# Side-chain changes in an antibody against a GP-PDE domain-containing protein

The target is a GP-PDE domain-containing protein from Synechococcales.

Target sequence: MPYISPDSNTDRVFNNADSFAMVFDATWRKLTEKNTYETQNEKIISALDAMSDHPFMISSPETARQVATFRIRLLELD

Starting antibody Fv, with heavy (H:) and light (L:) chains each numbered sequentially: VH: EVQLVESGGGLVQPGGSLRLSCAASGFTFKSLRTHWVRQAPGKGLEWVAVISPALGETAYADSVKGRFTISADTSKNTAYLQMNSLRAEDTAVYYCARRNIESVRAFAYWGQGTLVTVSS VL: DIQMTQSPSSLSASVGDRVTITCRASQDISKGLAWYQQKPGKAPKLLIYSASSLESGVPSRFSGSGSGTDFTLTISSLQPEDFATYYCQQSSSNSATFGQGTKVEIK

Folding the sequences together gives this model.
């Protein structure tokens, strides 16, 4: 039975931009696999909503959104 | 403009059932979680349930777990709250609510509410 | 579960008064706190998010402060339209908890 326990805190993300970026990249790939979006803005909204519990998003939301924007550009590299 | 409209409230006897609807317009329904929050007459706000259509996640307050089921139909931009085994303490105005991504975990958008009365 | 304890439960004030409402979380929630205003028969209205960020369109007489477990909403000069009930809130992506509310009445 899957559950989240106190011991899963060893997998808990840290309050910094690099941890946020790593989790964001994984989230973006998962959303790409699971969903079809009419616009990239809709996908961005899904990703930020999914990241809403990340400590960096909570403490530094404007910076976190800027990091997310940068990650998207890297993940969608031309 | 973003709008949320609840419907389906009414009078029901204890042990009965109702289904509430939250119709969304003016924003991307699939992309955001939809929450239900209720308020008993003269009382405070109580969070009830959430659904994320994009992630397939749901969660419930302990007070309703096992009796209420939240669901969504993305083709109709509508979330539903199926309420079974209703009790007098479920009497409340039921709101649906959604966050703005800028308002991190805060509810920027609310519907007008729909009244559920559970009474003999 | 995180519990939110709000005080006072009610207060009476005059137009022009400075009003302070407090909210205490049962554990550290960093800046993850929001404040709402609710008038009778209406849905809540978001005032403050992330403890101190003012929602668009909200008058600057409203301000929020705090981090960790102790939070304050301040109305610097109470106006007639500010008589309402105020709620604090914390949440995760899969839950939310509200304080029990503070009713602000005309003295």
């Amino acid at each position: 039975m899957p559950y989240i326990s106190p011991d899963s805190n060893t997998d808990r993300v840290f309050n910094n931009a690099d941890s946020f970026a790593m989790v964001f990249d994984a989230t973006w790939r998962k959303l790409t696999e699971k969903n079809t979006y009419e616009t990239q803005n809709e996908k961005i909204i899904s990703a930020l909503d999914a990241m809403s519990d990340h400590p960096f998003m909570i403490s530094s939301p404007e910076t976190a959104r800027q990091v997310a924007t940068f990650r998207i550009r890297l993940l969608e590299l031309d | 403009e973003v709008q949320l409209v609840e419907s389906g409230g009414g009078l029901v006897q204890p042990g009965g059932s109702l289904r509430l609807s939250c119709a969304a317009s003016g924003f991307t329904f699939k992309s955001l979680r939809t929450h239900w929050v209720r308020q008993a007459p003269g009382k405070g706000l109580e969070w009830v349930a959430v659904i994320s259509p994009a992630l397939g996640e749901t969660a419930y307050a302990d007070s309703v777990k096992g009796r209420f089921t939240i669901s969504a139909d993305t083709s109709k931009n509508t979330a539903y709250l199926q309420m079974n085994s209703l009790r007098a303490e479920d009497t409340a105005v039921y709101y649906c609510a959604r966050r703005n991504i800028e308002s991190v975990r805060a509810f920027a958008y609310w519907g007008q509410g729909t009244l559920v009365t559970v009474s003999s | 579960d995180i519990q939110m304890t709000q005080s006072p439960s009610s207060l009476s004030a005059s137009v022009g008064d400075r009003v302070t409402i407090t909210c205490r979380a049962s554990q550290d929630i960093s800046k993850g706190l929001a404040w709402y205003q609710q008038k009778p028969g209406k849905a809540p209205k978001l005032l403050i998010y992330s403890a101190s960020s003012l929602e668009s369109g909200v008058p600057s007489r409203f301000s929020g402060s705090g981090s960790g477990t102790d939070f304050t909403l301040t109305i610097s000069s109470l106006q007639p339209e500010d008589f309402a009930t105020y709620y604090c809130q914390q949440s995760s992506s899969n839950s939310a908890t509200f304080g029990q509310g503070t009713k602000v009445e005309i003295k």

Every structure and effect described here comes from a computed model of the interface, and none is measured.

## Variant 1: H:R33L

H:R33L, in CDR-H1, is predicted to bind far more weakly than the starting design. H:Arg33 packs against target Asp49, forms a salt bridge with it and hydrogen bonds to its backbone. Leucine can supply neither polar interaction, which plausibly explains the loss, although the variant cannot be placed reliably enough to inspect its contacts. The starting design remains the running best.

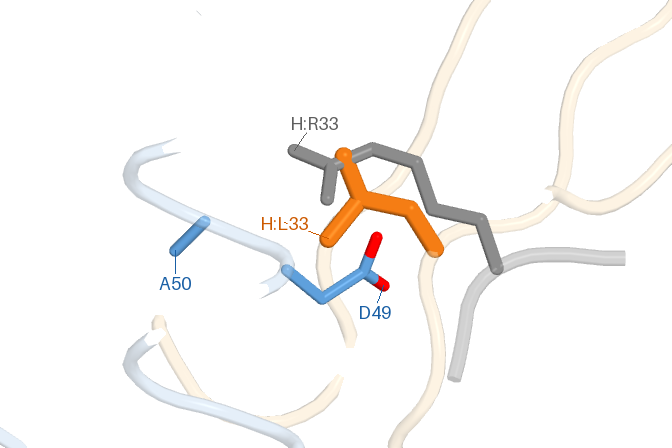
H:R33L beside target Asp49 and Ala50, with the old side chain in gray, the new one in orange and target residues in blue. Dashes in these pictures mark polar contacts in a single prediction; the description keeps to bonds found in a majority of the models.

## Variant 2: H:L32Y and H:R105K

Together, H:L32Y in CDR-H1 and H:R105K in CDR-H3 give a better predicted binder. H:Leu32 lies against target Ile45 and Asp49, whereas the tyrosine keeps only Ile45. H:Lys105 preserves the arginine's positive charge, its salt bridge to target Asp53 and its packing with Ser52 and Ile58, and it also rests against Asp53.

Nearby, H:Arg33 gains hydrogen bonds to target Asp49 and Ser52, while L:Ser93 loses its bonds to Asp53. Neither change can be credited alone, and both enter the running best.

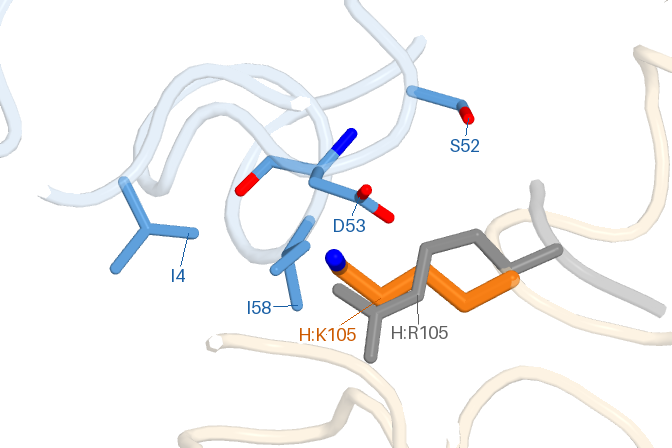
H:R105K with target Ser52, Asp53 and Ile58.

## Variant 3: L:S91Y

L:S91Y, in CDR-L3, is expected to enhance affinity. The serine has no consistent contact with the target, and the longer tyrosine just reaches target Ile58. An aromatic ring could help cover this hydrophobic side chain, but the touch is light, and H:Lys105 loses packing against Ser52, Asp53 and Ile58. The contacts do not fully explain the gain. The change is carried forward.

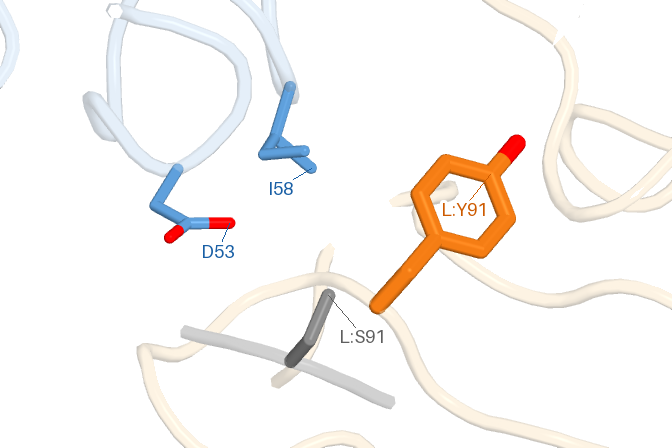
L:S91Y with target Asp53 and Ile58.

## Variant 4: L:S30I

With L:S30I in CDR-L1, the antibody outperforms the running best in silico. L:Ser30 only grazes target Ser59, while isoleucine settles against Pro55, Ile58 and Ser59. Its branched hydrocarbon side chain probably helps by burying nonpolar surface on the proline and isoleucine that serine leaves uncovered. L:Ile30 joins the running best.

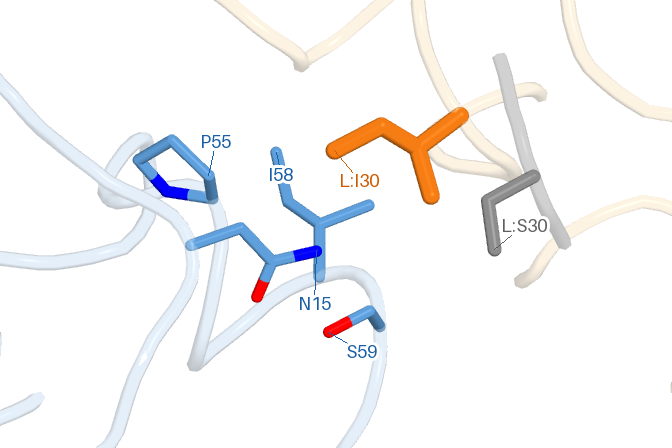
L:S30I with target Pro55, Ile58 and Ser59.

## Variant 5: H:K30T

H:K30T, in CDR-H1, yields a poorer predicted binder. H:Lys30 reaches a target loop, hydrogen bonding to the backbone of Thr36 and lying along Tyr37. Threonine gives up these contacts and instead bonds through its own backbone to Tyr37 and Ser46. Lysine seems better suited because its long hydrocarbon stem can rest on a ring while its tip donates a hydrogen bond. The lysine stays.

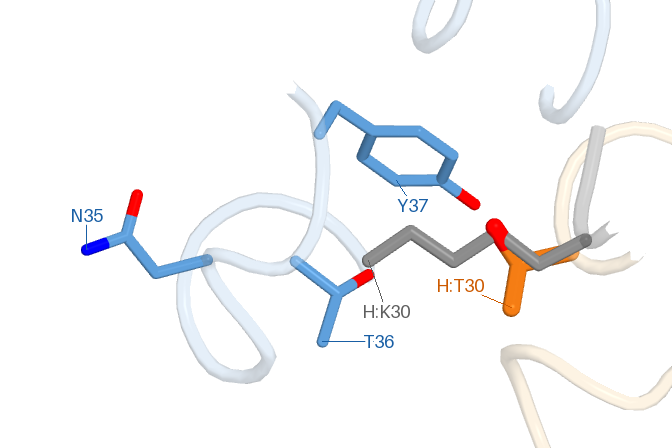
H:K30T with target Asn35, Thr36 and Tyr37.

## Variant 6: H:S31N

H:S31N, also in CDR-H1, is expected to reduce affinity. H:Ser31 sits against a target helix, hydrogen bonding to the backbone of Glu42 and packing with Ile45 and Ser46. Asparagine keeps that bond but trades its packing on Ile45 for Glu42.

H:Thr28 loses its hold on Glu42, and H:Arg33 its packing on Asp49. New contacts from H:Tyr32 to Asp49 and from H:Leu55 to target Lys34 apparently do not compensate. The pattern suggests that a larger residue here displaces its neighbors, and the change is dropped.

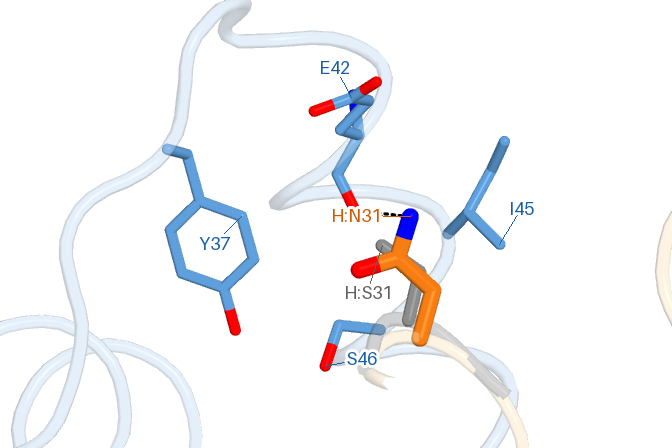
H:S31N with target Glu42, Ile45 and Ser46.

## Variant 7: H:A54K

The CDR-H2 change H:A54K underperforms in silico by a wide margin. H:Ala54 hydrogen bonds through its backbone to target Asn35, which brings its main chain close to the target. A long, charged lysine may not fit there, but the model finds no dependable binding arrangement, so crowding is only an inference. The running best keeps its alanine.

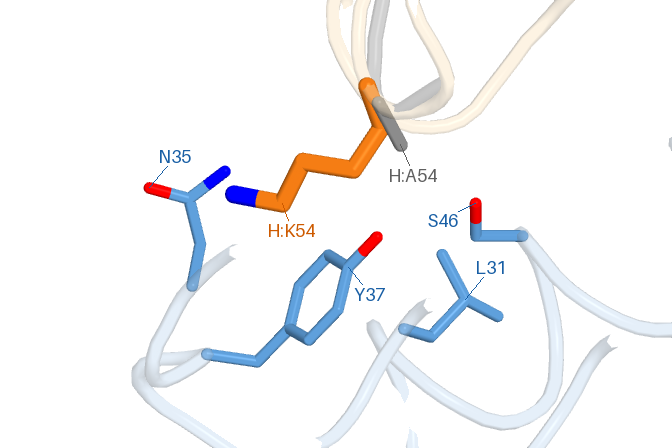
H:A54K with target Leu31, Asn35, Tyr37 and Ser46.

## Variant 8: L:I29L

L:I29L, in CDR-L1, leaves predicted affinity about the same. Either side chain merely brushes target Ile58, and a backbone hydrogen bond appearing between H:Leu55 and target Lys34 brings no evident benefit. Exchanging similar hydrophobic residues probably matters little with so slight a contact. The change is not kept.

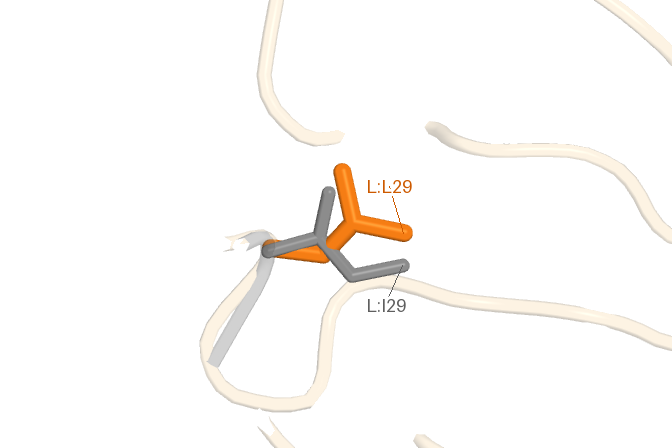
L:I29L, with no target residue close enough to be drawn.

## Variant 9: H:S31Y

H:S31Y gives a much poorer predicted binder. The tyrosine packs against target Tyr37, Glu42 and Ser46 and hydrogen bonds to Glu42, but it loses the serine's contact with Ile45. H:Thr28 lets go of Glu42 and H:Lys30 leaves Tyr37, although H:Arg99 gains packing on Ser52.

The ring appears to take over surface that other CDR-H1 residues already use. A side chain can thus make attractive contacts at a net cost to the interface. H:Ser31 is retained.

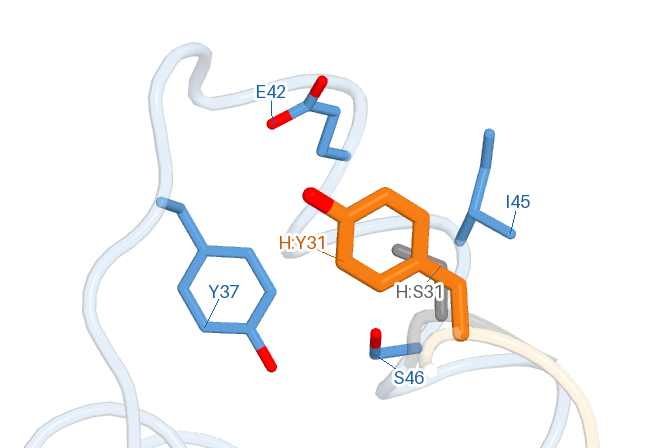
H:S31Y with target Tyr37, Glu42, Ile45 and Ser46.

## Variant 10: L:S92V

An antibody carrying L:S92V in CDR-L3 is predicted to bind more weakly. The serine lightly touches target Asp53 and Ile58, whereas valine packs more fully on Ile58 alone. Elsewhere, H:Glu102 loses contact with target Ile45. The position may prefer a polar residue, but the contacts give no clear reason why added hydrophobic packing fails to help. The running best is unchanged.

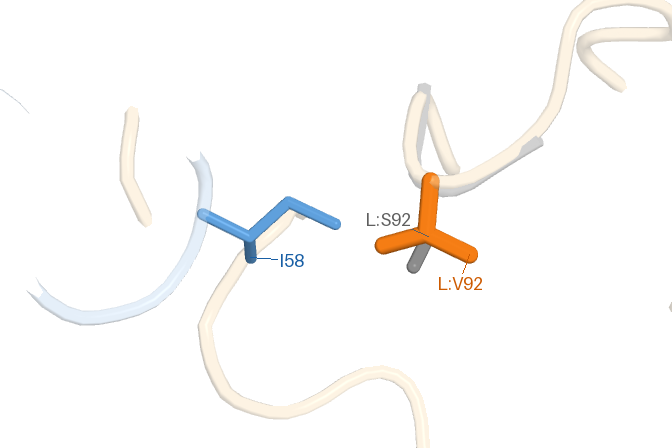
L:S92V with target Ile58.

## Variant 11: H:V104I and L:G32P

Pairing H:V104I in CDR-H3 with L:G32P in CDR-L1 is expected to reduce affinity. Isoleucine keeps the valine's contact with target Pro61 and extends to Arg65. Proline presses on target Ile58, which glycine only skims. L:Ser92 also gains packing on Ile58, but L:Ile30 loses Pro55.

Extra bulk, or proline's restricted backbone, may disturb the fit around this helix. The effects cannot be separated, and neither change is kept.

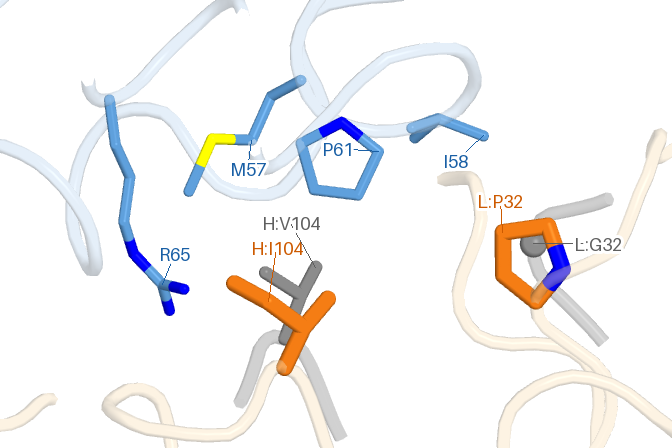
H:V104I and L:G32P with target Met57, Ile58, Pro61 and Arg65.

## Variant 12: H:L55Y, H:R99N and L:Y91M

The combination of H:L55Y, H:R99N and L:Y91M is predicted to bind far more weakly. In the running best, H:Leu55 of CDR-H2 packs against target Lys30 and Leu31, H:Arg99 of CDR-H3 hydrogen bonds to Ser52, and L:Tyr91 of CDR-L3 lightly touches Ser52, Asp53 and Ile58.

The changes add bulk at the first position, remove charge and reach at the second and take a ring from the third. With no trustworthy model of the complex, none can be singled out, and all are discarded.

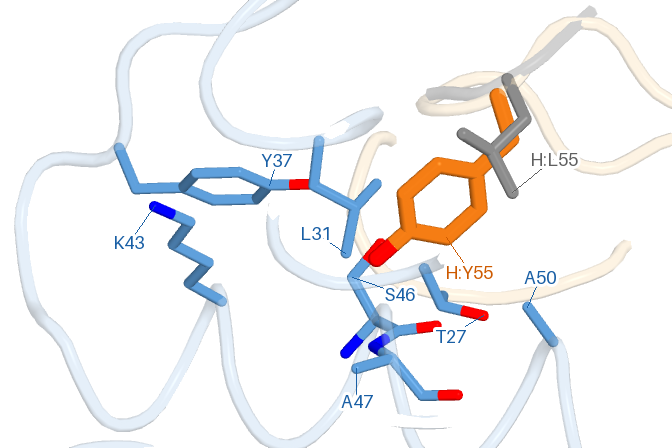
H:L55Y, laid onto the earlier design's pose, with target Leu31, Tyr37, Ser46 and Ala50.

## Variant 13: H:R33A

H:R33A underperforms in silico. Alanine preserves the hydrogen bond from its own backbone to target Asp49, but the arginine's salt bridge, packing and side-chain bonds to Asp49 and Ser52 all disappear. H:Ser31 picks up a hydrogen bond to target Ser46, apparently too little in return. Taken with H:R33L, this suggests that the position needs arginine's charge and hydrogen bonding, so H:Arg33 stays.

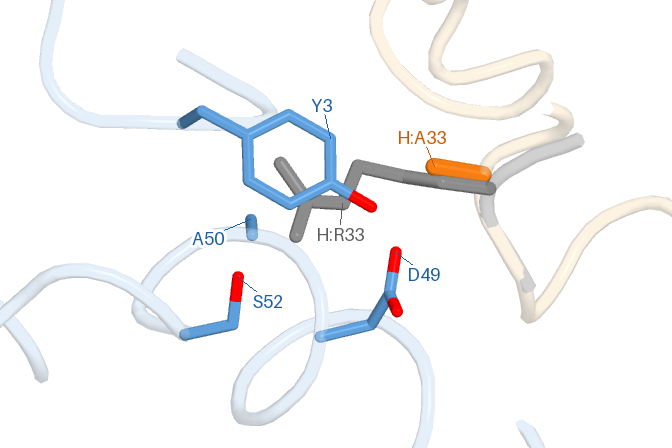
H:R33A with target Asp49, Ala50 and Ser52.

## Variant 14: H:R99T, L:I30P and L:S92D

With H:R99T, L:I30P and L:S92D together, the antibody is predicted to bind more tightly. In CDR-H3, H:Thr99 hydrogen bonds to target Asp49, replacing the arginine's bond to Ser52. L:Pro30 gives up the isoleucine's packing on Pro55 and Ile58 and only grazes Ser59. L:Asp92 keeps a faint contact with Ile58 but no longer touches Asp53.

The antibody also shifts on the target. H:Arg33 gains a salt bridge to Asp53 while losing hydrogen bonds to Ser52 and the Asp49 backbone. H:Val104 now packs on Ser52 and bonds to it through its backbone, and H:Glu102 leaves Ile45.

The new seating may outweigh the lost packing, though no single change can take the credit. All three pass into the running best.

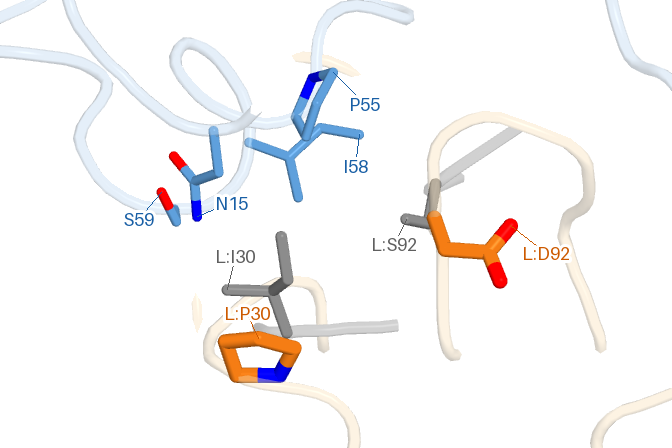
L:I30P and L:S92D with target Pro55, Ile58 and Ser59.

## Variant 15: H:S31Y

On the updated running best, H:S31Y is expected to reduce affinity sharply. Tyrosine gives up the serine's contact with target Ile45 and its bond to the Glu42 backbone. It packs on Tyr37, Glu42 and Ser46 and bonds to the backbone of Thr36.

H:Lys30 is displaced from Thr36 and Tyr37, H:Thr28 loses packing on Glu42, and H:Ala59 gains a contact with target Met1. Competition with neighbors again seems the likely cost, and the serine remains.

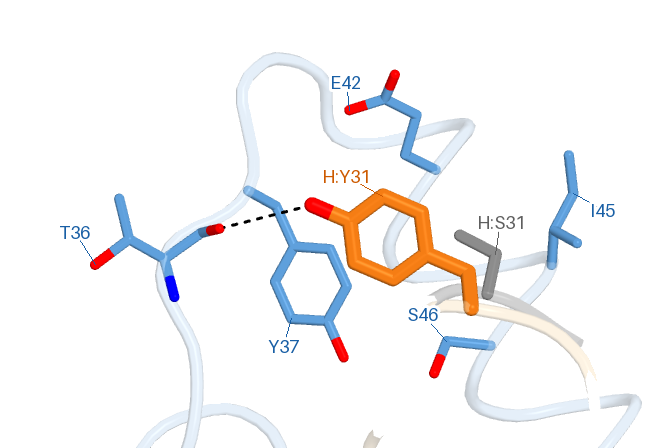
H:S31Y with target Thr36, Tyr37, Glu42, Ile45 and Ser46.

## Variant 16: H:V50N and L:S50D

H:V50N in CDR-H2 and L:S50D in CDR-L2 together make a far poorer predicted binder. Neither valine nor asparagine has a lasting target contact, and the aspartate loses the serine's slight touch on target Pro61.

The larger effects are indirect. H:Arg33 loses its salt bridges to Asp49 and Asp53, and H:Val104 its backbone bond to Ser52, while H:Tyr32 gains packing on Asp49. Either change might unsettle the binding loops, and neither is adopted.

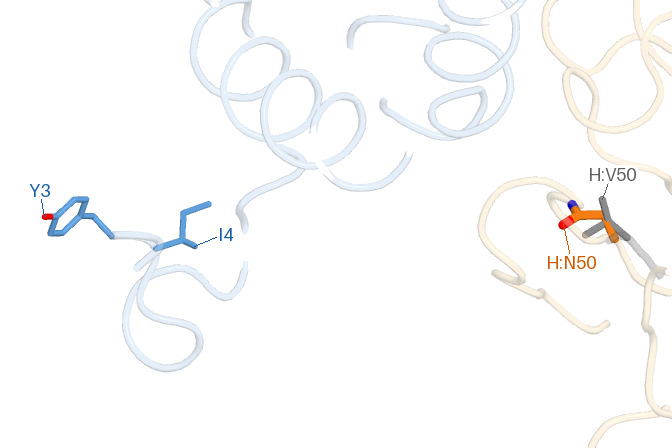
H:V50N with target Tyr3 and Ile4.

## The resulting design

The best design overall is variant 14, a far better predicted binder than the start, with a confidently modelled interface. It carries H:L32Y, H:R99T, H:R105K, L:S30P, L:S91Y and L:S92D.

Its sequences are: VH: EVQLVESGGGLVQPGGSLRLSCAASGFTFKSYRTHWVRQAPGKGLEWVAVISPALGETAYADSVKGRFTISADTSKNTAYLQMNSLRAEDTAVYYCARTNIESVKAFAYWGQGTLVTVSS VL: DIQMTQSPSSLSASVGDRVTITCRASQDIPKGLAWYQQKPGKAPKLLIYSASSLESGVPSRFSGSGSGTDFTLTISSLQPEDFATYYCQQYDSNSATFGQGTKVEIK

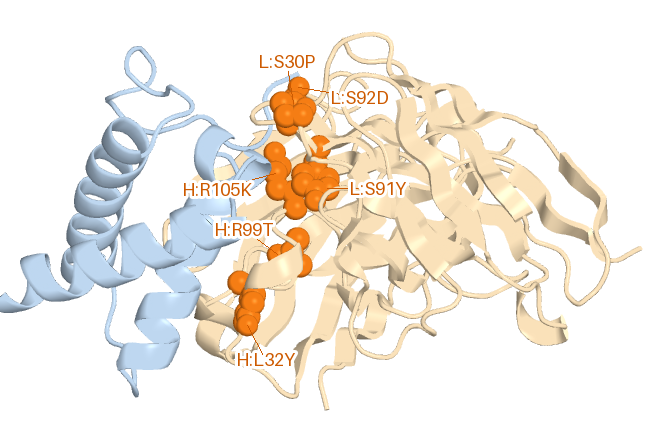
The whole final complex, with the target in pale blue, the antibody in pale orange and side chains that differ from the start as orange spheres.

## What this target wants from a binder

The predictions favor positive charge facing target Asp49 and Asp53, supplied by H:Arg33 and H:Lys105. Both nonpolar replacements of H:Arg33 reduce predicted affinity. H:Thr99 adds a hydrogen bond to Asp49, although its benefit is seen only in combination.

Around target Thr36 to Ser46, the models prefer a small serine at H:31, leaving room for H:Thr28 on Glu42 and the long H:Lys30 on Thr36 and Tyr37. Alanine is favored over lysine at H:54, beside Asn35. Nearby, H:Leu55 rests on target Lys30 and Leu31, and H:Glu57 pairs with that lysine.

Hydrophobic and aromatic side chains cover the nonpolar surfaces: H:Tyr32 and H:Ile101 at target Ile45, H:Val104 at Met57, Ile58 and Pro61, and L:Tyr91 at Ile58. Isoleucine improves on serine at L:30 in the models, yet is dispensable in the shifted arrangement.

The predictions argue against enlarging H:Ser31 or H:Ala54, shortening H:Lys30, and assuming that more packing on Ile58 always helps. They also call for caution with changes that barely meet the target, since these can still disrupt the salt bridges at Asp49 and Asp53.